# Reading an antibody interface on acylphosphatase

Our target is an acylphosphatase from Macrococcus: MITEHIRVYGRVQGVGFRNATAKLASKFKVTGTVQNVDDFVEVFISGEYDEVKAFSDKVIKGPAPFSKVISYEIKEISFRDFKQFKQI

Our starting design is an antibody Fv: VH: EVQLVESGGGLVQPGGSLRLSCAASGFPLSNYFIHWVRKAPGKGLEWVARILLSANMKRYADSVKGRFTISADTSKNTAYLQMNSLRAEDTAVYYCSRLNFERYKQNHYWGQGTLVTVSS VL: DIQMTQSPSSLSASVGDRVTITCRASQDITDSLAWYQEKPGKAPKLLIYSADSLLSGVPSRFSGSRSGTDFTLTISSLQPEDFATYYCQQDRSIPWTFGQGTKVEIK

Folding the sequences together gives this model.
């Protein structure tokens, strides 16, 4: 079980990014959150390594049709136990 | 190797101007956040500004907004901090930095700093 | 703006001592908290990111923890090279803010 802490920058707010991310999360065995924060979208993803990596690889490509991720950060952090994947 | 070298510091009177340079080598700066951080004598660290050139994203601390302008020149691989209307409280060592959080790479790089003294 | 209240302002310690430095955020910042080490004439050095994640190459005697908006840096057994000033810094929202620093001095 691992947690990735992701920030994405670019055309990522006001374009359905959080909603698309939450819908995509249902296809993976992951928990976490997605949130607009400052000028980035923040994503926490917890789960088994392969599930987390597969999901985060799609997140950094911009899951919403009108989104464009220009830059991102991925931090491996201590495991955080979320109950579900939530849009917040 | 990745290096950042600051230059352009010096002594200036209140109300004056200086332009600091942050020359980058070992990476193309346009795709990385470049930050300016300062340390005033006898005081702590203060974040000043950042740029992500490829996204045209620039942000400033409230203490410098309207007086300082961050920019970059890709042909010289150099970031700049234009400091106008300088005040005594702007006296500090100014550092530029690149903090890097990619999967499997968690690196930080700092220059050695350049001293700005604002004094009558 | 998010204020970072760091304590103590300074402390004296001997080699081998366990040192604890605390930092409180004025609002929830999740785990968006870094710890930096600064020595005279040197650029700051990142030690810990995301409250408790140790940067590669940083000695394991350094650790961080979070409880709500309270954050702690611990040095389990102080070494001669650890005498420095330590800062917490939040990167949750602009402006990014630092605590005022904690100077760790030789007793």
């Amino acid at each position: 079980m691992i947690t990735e802490h992701i920030r994405v920058y670019g055309r990522v707010q006001g374009v359905g990014f959080r909603n698309a991310t939450a819908k995509l999360a249902s296809k993976f065995k992951v928990t976490g959150t997605v949130q607009n924060v400052d000028d980035f979208v923040e994503v926490f993803i917890s789960g088994e390594y392969d599930e987390v990596k597969a999901f985060s690889d799609k997140v950094i490509k911009g899951p919403a049709p009108f989104s464009k991720v220009i830059s991102y950060e991925i931090k491996e952090i201590s495991f955080r136990d979320f109950k579900q994947f939530k849009q917040i | 190797e990745v290096q950042l070298v600051e230059s352009g510091g010096g002594l200036v009177q209140p109300g004056g101007s200086l332009r600091l340079s942050c020359a980058a080598s070992g990476f193309p700066l346009s795709n990385y956040f470049i930050h300016w951080v300062r340390k005033a004598p006898g005081k702590g660290l203060e974040w000043v500004a950042r740029i992500l050139l490829s996204a045209n994203m620039k942000r400033y601390a409230d203490s410098v907004k309207g007086r300082f302008t961050i920019s970059a020149d890709t042909s010289k691989n150099t970031a700049y901090l234009q400091m106008n209307s300088l005040r005594a409280e702007d006296t500090a060592v100014y550092y530029c930095s690149r903090l890097n959080f990619e999967r499997y790479k968690q690196n930080h790089y700092w220059g050695q700093g350049t001293l700005v003294t604002v004094s009558s | 703006d998010i204020q970072m209240t760091q304590s103590p302002s300074s402390l004296s310690a001997s080699v081998g001592d366990r040192v604890t430095i605390t930092c409180r955020a004025s609002q929830d910042i999740t785990d968006s908290l870094a710890w930096y080490q600064e020595k005279p004439g040197k650029a700051p050095k990142l030690l810990i990111y995301s409250a408790d994640s140790l940067l590669s190459g940083v000695p394991s005697r350094f650790s961080g923890s979070r409880s709500g908006t309270d954050f702690t840096l611990t040095i389990s057994s102080l070494q001669p090279e650890d005498f420095a000033t330590y800062y917490c810094q939040q990167d949750r929202s602009i402006p990014w803010t630092f605590g005022q620093g904690t100077k760790v001095e030789i007793k």

Numbering runs sequentially along each chain. Every structure and outcome here is a computer prediction, with nothing measured in the lab.

The antibody sits across the target's strands and reaches neighboring loops and helices. Heavy-chain CDR-H2 meets target Y9, D38, D39 and I70, while CDR-H3 lies along target E73 to K75 and extends to D57 in a helix. The light chain meets target R7, E42, K75 and R80, among others.

Each round mutates the reference, meaning the best design so far, and is compared with it.

## 1. Heavy-chain 103 and light-chain 32

Which way does predicted affinity move with R to S at heavy-chain position 103 and S to M at light-chain position 32? Downward.

The CDR-H3 arginine forms salt bridges with target E4 and D57 and a hydrogen bond with S56; serine only grazes target Y72. In CDR-L1, methionine trades a hydrogen bond to target R7 for packing against R7 and F40. The binder shifts, and heavy-chain F101 loses its backbone bond to target I74. Either mutation could be responsible.

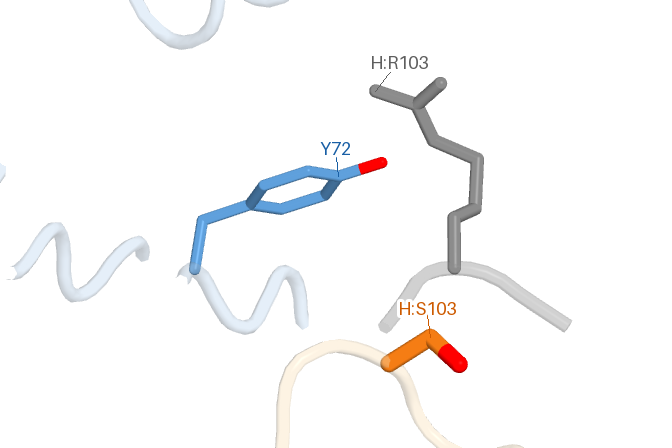
Heavy-chain R to S at position 103 near target Y72, with the old binder laid onto the new pose; old side chains are gray, new ones orange and target residues blue. Here and below, any dashes link polar atoms that lie close in one sampled model; the text goes by what most predictions agree on, which may be fewer bonds.

## 2. Heavy-chain 52 and 54

Where does a variant with L to M at heavy-chain position 52 and S to R at position 54 stand in predicted binding? Level with the reference.

Methionine, like leucine, only brushes target S71. Arginine packs against target I70 and bonds to its backbone, while heavy-chain F101 loses its packing on target E73. New contacts need not bring a net gain.

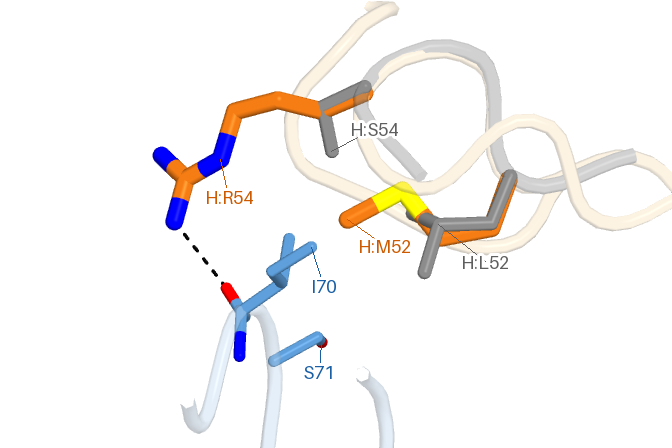
Heavy-chain L to M at position 52 and S to R at position 54, with target I70 and S71.

## 3. Heavy-chain 33 and 55

Does F to I at heavy-chain position 33, with A to R at position 55, gain or lose affinity? It is predicted to lose.

Isoleucine still rests on target Y9, though without an aromatic ring. Arginine gives up alanine's contact with target I70 and lies against G10 and R11. The lost ring or the neighboring positive charges might explain the result.

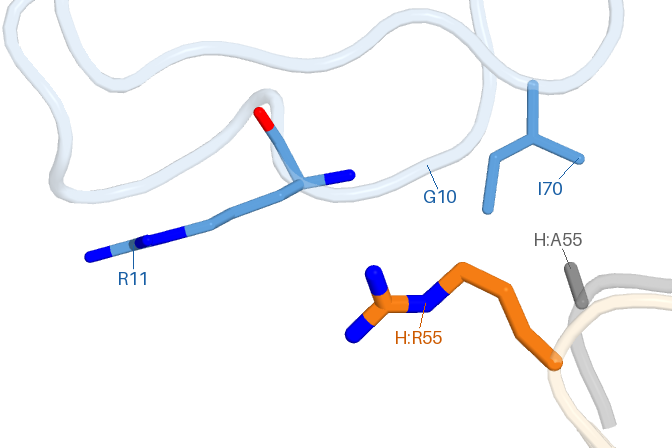
Heavy-chain A to R at position 55, with target G10, R11 and I70.

## 4. Heavy-chain 106

Which direction does modelled affinity take with Q to L at heavy-chain position 106? It stays put.

Glutamine has only a glancing contact with target I74, and leucine finds no lasting partner. With little to lose at this CDR-H3 position, added hydrophobicity alone seems to offer nothing.

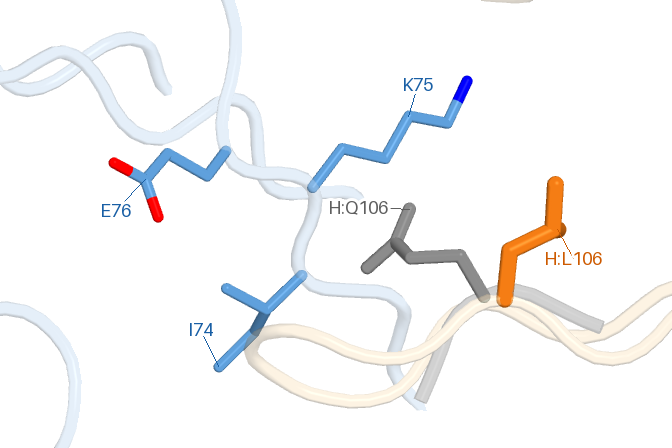
Heavy-chain Q to L at position 106, with target I74, K75 and E76.

## 5. Heavy-chain 102 and light-chain 92

Where do E to D at heavy-chain position 102 and R to K at light-chain position 92 leave predicted binding? Even with the reference.

Aspartate gains a hydrogen bond to target Y72. In CDR-L3, lysine keeps arginine's salt bridge to target E42 but drops its contacts with Q35 and V37. Both mutations preserve charge, which may be why they are tolerated.

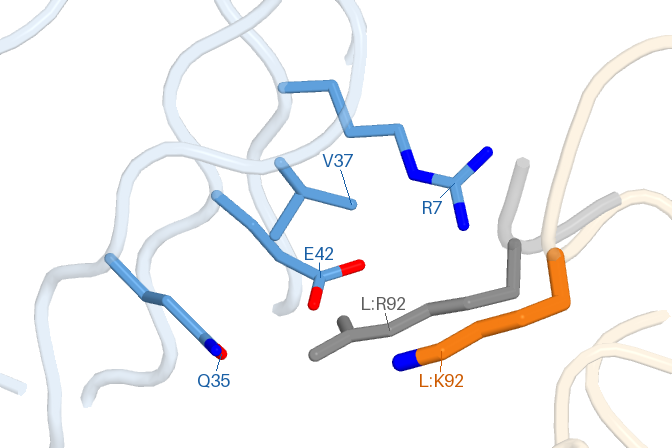
Light-chain R to K at position 92, with target R7, Q35, V37 and E42.

## 6. Light-chain 49 and 50

Is affinity gained or lost with Y to T at light-chain position 49 and S to L at position 50? The prediction is a loss.

This framework tyrosine packs against target K75 and bonds to the backbone of E76. Threonine, much shorter, scarcely reaches K75. Leucine packs on target H5 and K75 in place of I77, and heavy-chain F101 loses its hold on target I74 and K75. Removing the tyrosine plausibly loosens this whole patch.

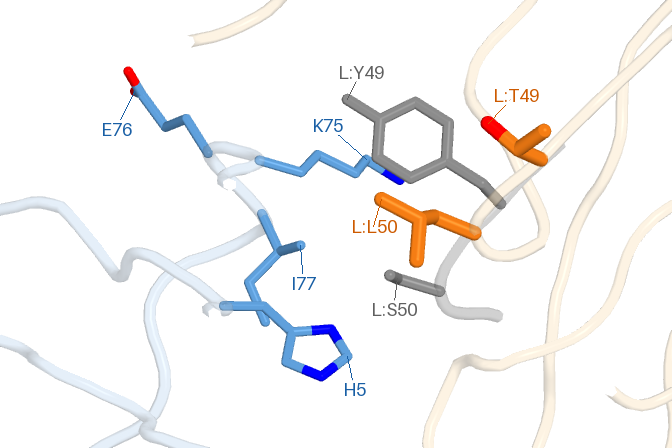
Light-chain Y to T at position 49 and S to L at position 50, with target H5, K75, E76 and I77.

## 7. Light-chain 92

Which way does computed affinity go with R to M at light-chain position 92? Down.

Methionine keeps the packing on target V37 but loses the hydrogen bond to Q35 and the salt bridge to E42. Since the lysine variant held level, a positive charge near target E42 appears useful in this reference.

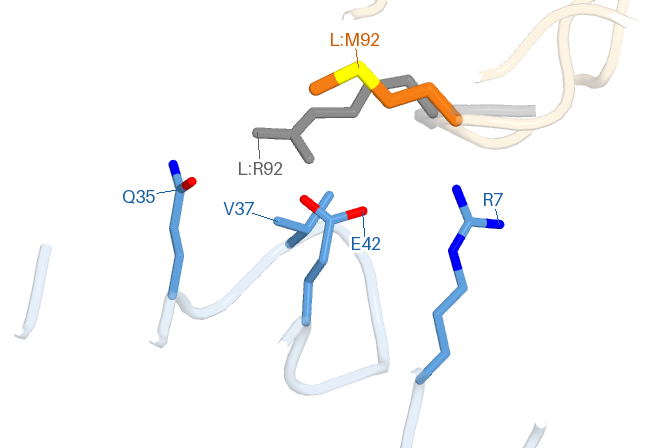
Light-chain R to M at position 92, with target R7, Q35, V37 and E42.

## 8. Light-chain 50 and 52

How does predicted binding compare after S to N at light-chain position 50 and D to E at position 52? It is level with the reference.

Asparagine adds hydrogen bonds to target H5 and K75, while glutamate loses aspartate's bond to target S78. These CDR-L2 changes may offset each other.

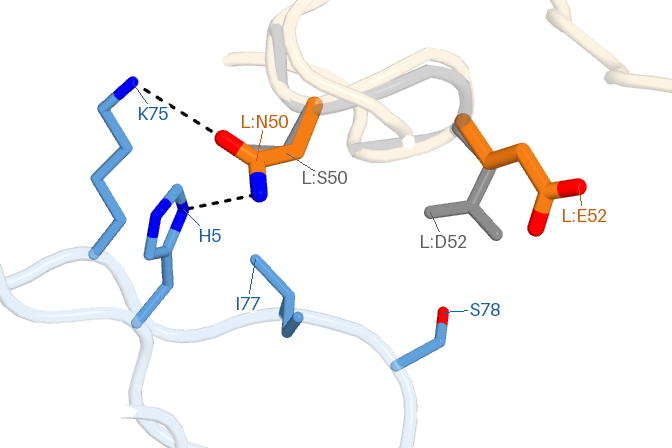
Light-chain S to N at position 50 and D to E at position 52, with target H5, K75, I77 and S78.

## 9. Light-chain 30

Does T to D at light-chain position 30 gain or lose affinity? It is predicted to gain, and becomes the reference.

Threonine only skims target E42 and F44. Aspartate forms a salt bridge with R80, in a target loop that light-chain D31 already engages. A second acid beside that arginine probably supplies the benefit, despite lost contacts with target Q35 and D38.

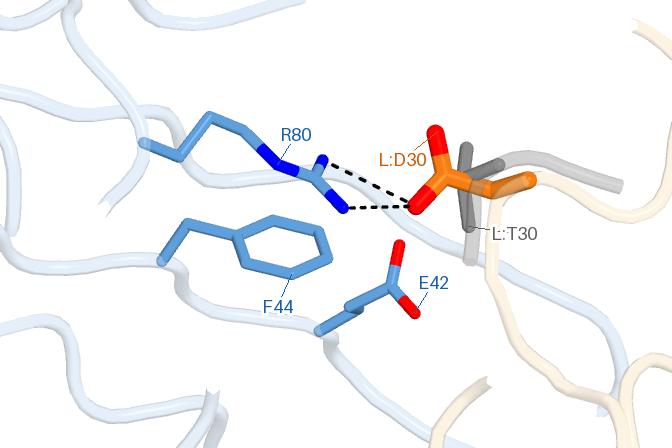
Light-chain T to D at position 30, with target E42, F44 and R80.

## 10. Heavy-chain 103 and light-chain 49

Which direction does predicted affinity take with R to G at heavy-chain position 103 and Y to F at light-chain position 49? Downward.

Glycine makes backbone hydrogen bonds with target Y72 and I74 but surrenders the salt bridges to E4 and D57. Phenylalanine, lacking the hydroxyl, keeps neither the bond to target E76 nor the packing on K75. We cannot divide the cost between them.

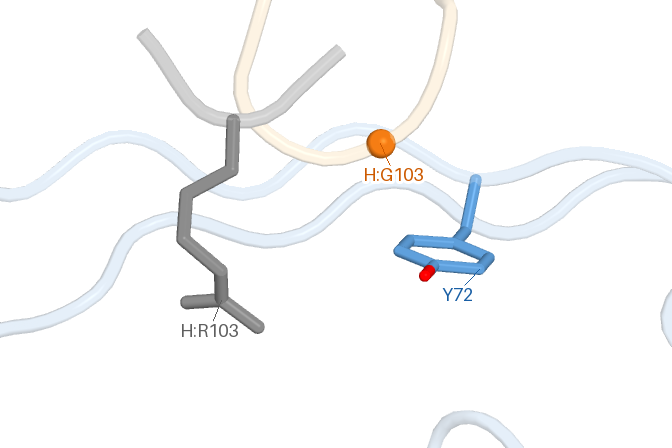
Heavy-chain R to G at position 103 near target Y72, with the old binder laid onto the new pose.

## 11. Heavy-chain 107 and light-chain 32

Where do N to A at heavy-chain position 107 and S to D at light-chain position 32 put modelled binding? Ahead of the reference, so both carry forward.

Neither residue at heavy-chain 107 holds a contact with the target. Aspartate turns serine's hydrogen bond with target R7 into a salt bridge, although it sits near the negative E42. That bridge is the likelier cause, but neither mutation is tested alone.

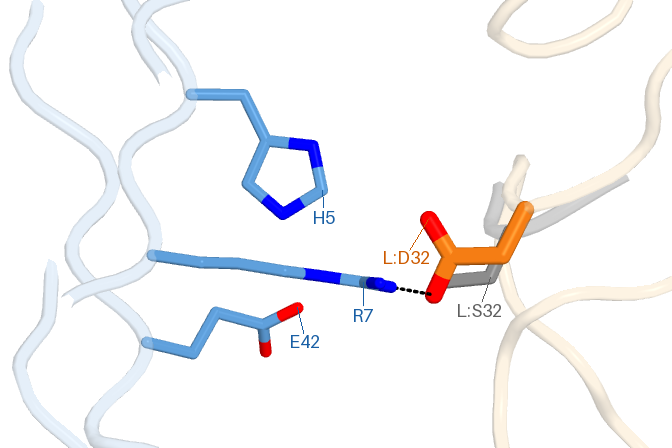
Light-chain S to D at position 32, with target H5, R7 and E42.

## 12. Heavy-chain 59 and light-chain 92

Is affinity gained or lost with R to N at heavy-chain position 59 and R to V at light-chain position 92? Neither; it is predicted to be about unchanged.

Asparagine gives up salt bridges to target D38 and D39, and valine gives up the one to E42. Why might valine be tolerated when methionine was not? The reference has changed: light-chain R92 no longer holds target Q35 or V37 and sits near the positive R7, so it may now be worth less.

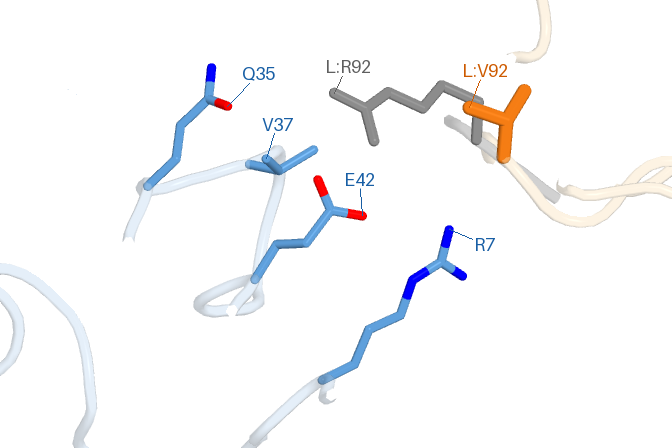
Light-chain R to V at position 92, with target R7, Q35, V37 and E42.

## 13. Heavy-chain 101 and light-chain 50

Which way does computed affinity move with F to R at heavy-chain position 101 and S to D at light-chain position 50? Sharply downward.

Phenylalanine packs across target E73 and K75 and pairs with the backbone of I74. Arginine bridges to E73, but loses that pairing and brings positive charge beside K75. The new aspartate bridges to target K75 as light-chain D91 lets go of it. The new ion pairs apparently cannot replace the original arrangement.

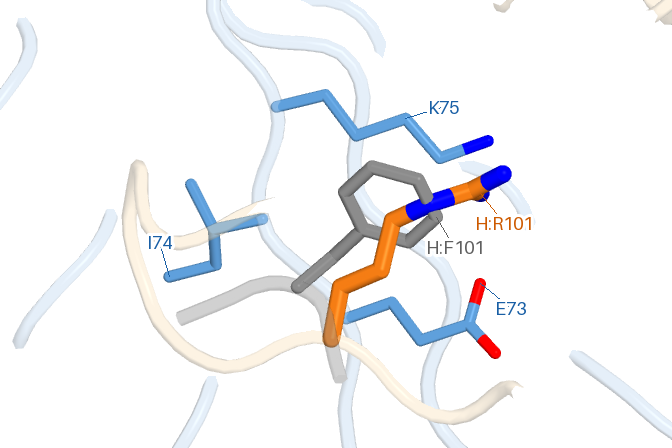
Heavy-chain F to R at position 101, with target E73, I74 and K75.

## 14. Heavy-chain 103

Where does R to K at heavy-chain position 103 stand in predicted binding? Behind the reference.

Lysine retains the bonds to target S56 and D57 but misses E4. This isolated mutation suggests that charge alone is insufficient: arginine's broad guanidinium group can span both acids, which serine and glycine also fail to do.

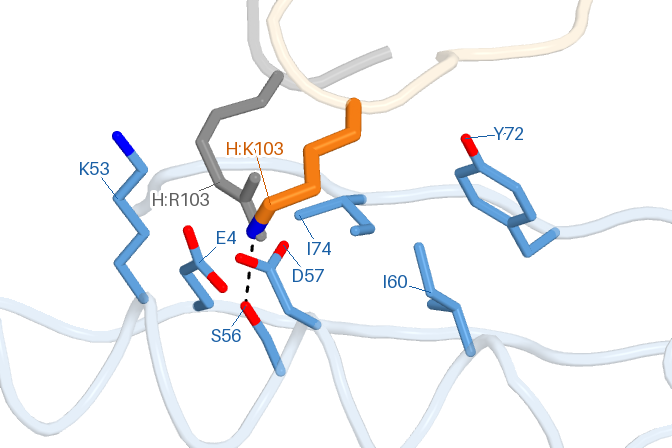
Heavy-chain R to K at position 103, with target E4, K53, S56 and D57.

## 15. Heavy-chain 59 and 104

Does R to K at heavy-chain position 59, with Y to M at position 104, gain or lose affinity? Neither, by the prediction.

Lysine drops the salt bridges to target D38 and D39, and methionine drops tyrosine's hydrogen bond to target Y49. Heavy-chain R59 has now been replaced twice without a net cost, so its bridges seem dispensable.

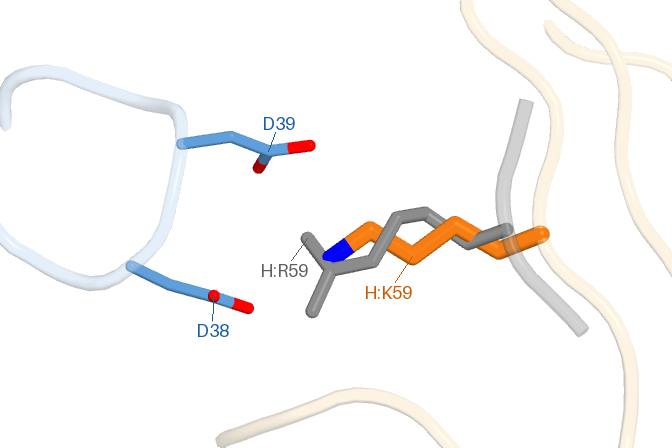
Heavy-chain R to K at position 59, with target D38 and D39.

## 16. Heavy-chain 54 and 106

Which direction does modelled affinity take with S to A at heavy-chain position 54 and Q to Y at position 106? Upward, and this variant becomes the reference.

Alanine lightens the contact with target I70. Where glutamine has no stable partner, tyrosine packs on target I74 and K75 and bonds to the backbone of I74 and E76. A ring with a polar tip offers reach and bonding that leucine lacked. It is the probable contributor, though alanine arrives with it.

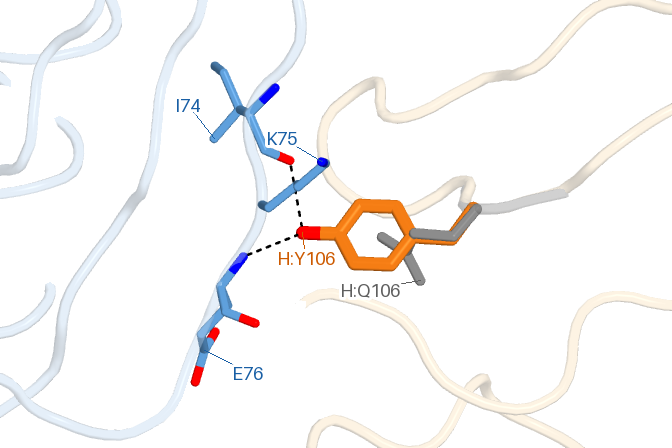
Heavy-chain Q to Y at position 106, with target I74, K75 and E76.

## 17. Light-chain 30 and 49

Where do D to E at light-chain position 30 and Y to I at position 49 leave predicted binding? Far behind the reference.

Glutamate keeps the salt bridge to target R80 and adds packing on F44. Isoleucine loses the bond to target E76 and hardly meets K75. Suspicion falls on removing the tyrosine, a feature of two earlier setbacks, though always with another mutation.

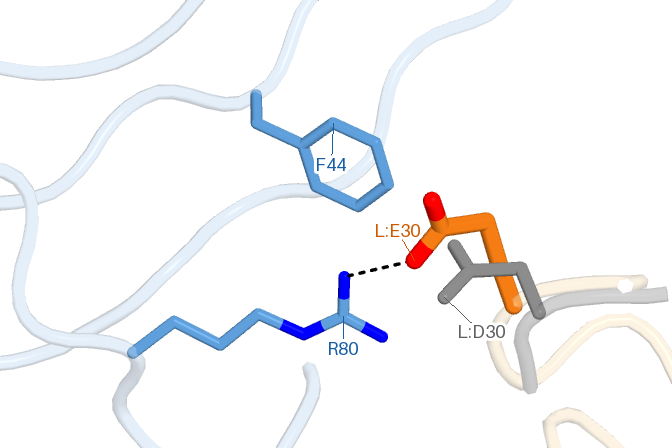
Light-chain D to E at position 30, with target F44 and R80.

## 18. Heavy-chain 101 and light-chain 53

Is affinity gained or lost with F to V at heavy-chain position 101 and S to R at light-chain position 53? A large loss is predicted.

Valine keeps phenylalanine's contacts with target E73, I74 and K75, and arginine, like serine, only skirts target E76 to S78. Heavy-chain Y106 loses its bond to target I74, but the contacts hardly explain so large a drop. The ring may fill space that valine cannot.

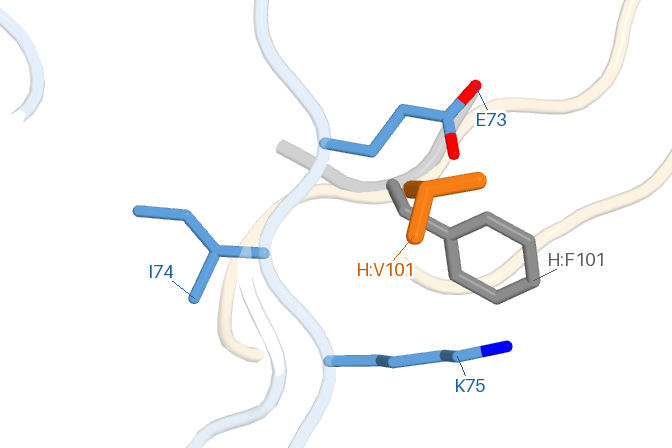
Heavy-chain F to V at position 101, with target E73, I74 and K75.

## What does this target want?

The best design comes from round 16. It carries light-chain D30 and D32 and heavy-chain A54, Y106 and A107. It is predicted to bind far better than the start, with a confidently modelled interface.

Its sequence is: VH: EVQLVESGGGLVQPGGSLRLSCAASGFPLSNYFIHWVRKAPGKGLEWVARILLAANMKRYADSVKGRFTISADTSKNTAYLQMNSLRAEDTAVYYCSRLNFERYKYAHYWGQGTLVTVSS VL: DIQMTQSPSSLSASVGDRVTITCRASQDIDDDLAWYQEKPGKAPKLLIYSADSLLSGVPSRFSGSRSGTDFTLTISSLQPEDFATYYCQQDRSIPWTFGQGTKVEIK

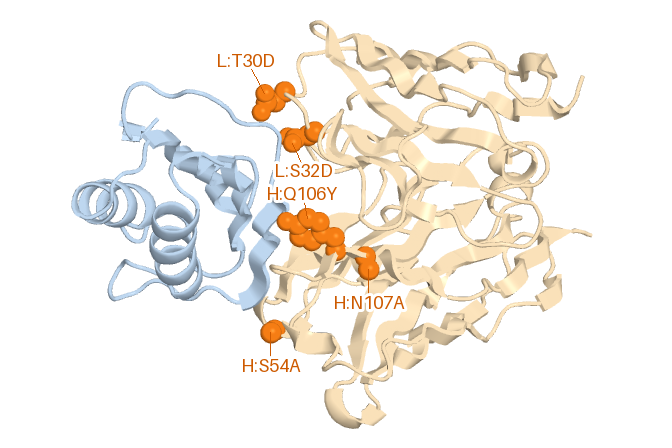
The final complex, with the target pale blue, the binder pale orange and side chains that differ from the start as orange spheres.

The predictions favor acidic residues in CDR-L1, with light-chain D30 and D31 facing target R80 and D32 facing target R7. They favor aromatic side chains along target E73 to E76: heavy-chain F101 for packing, and heavy-chain Y106 and light-chain Y49 for packing plus bonds to the backbone. They also favor arginine at heavy-chain 103, spanning target E4 and D57. Of these, only light-chain D30 and heavy-chain R103 are supported by single mutations.

Heavy-chain 59 and 104 appear more forgiving, while the value of a positive charge at light-chain 92 seems to depend on its surroundings. The predictions argue against replacing heavy-chain R103, even with lysine, removing the hydroxyl or ring of light-chain Y49, or exchanging heavy-chain F101 for a smaller or charged side chain.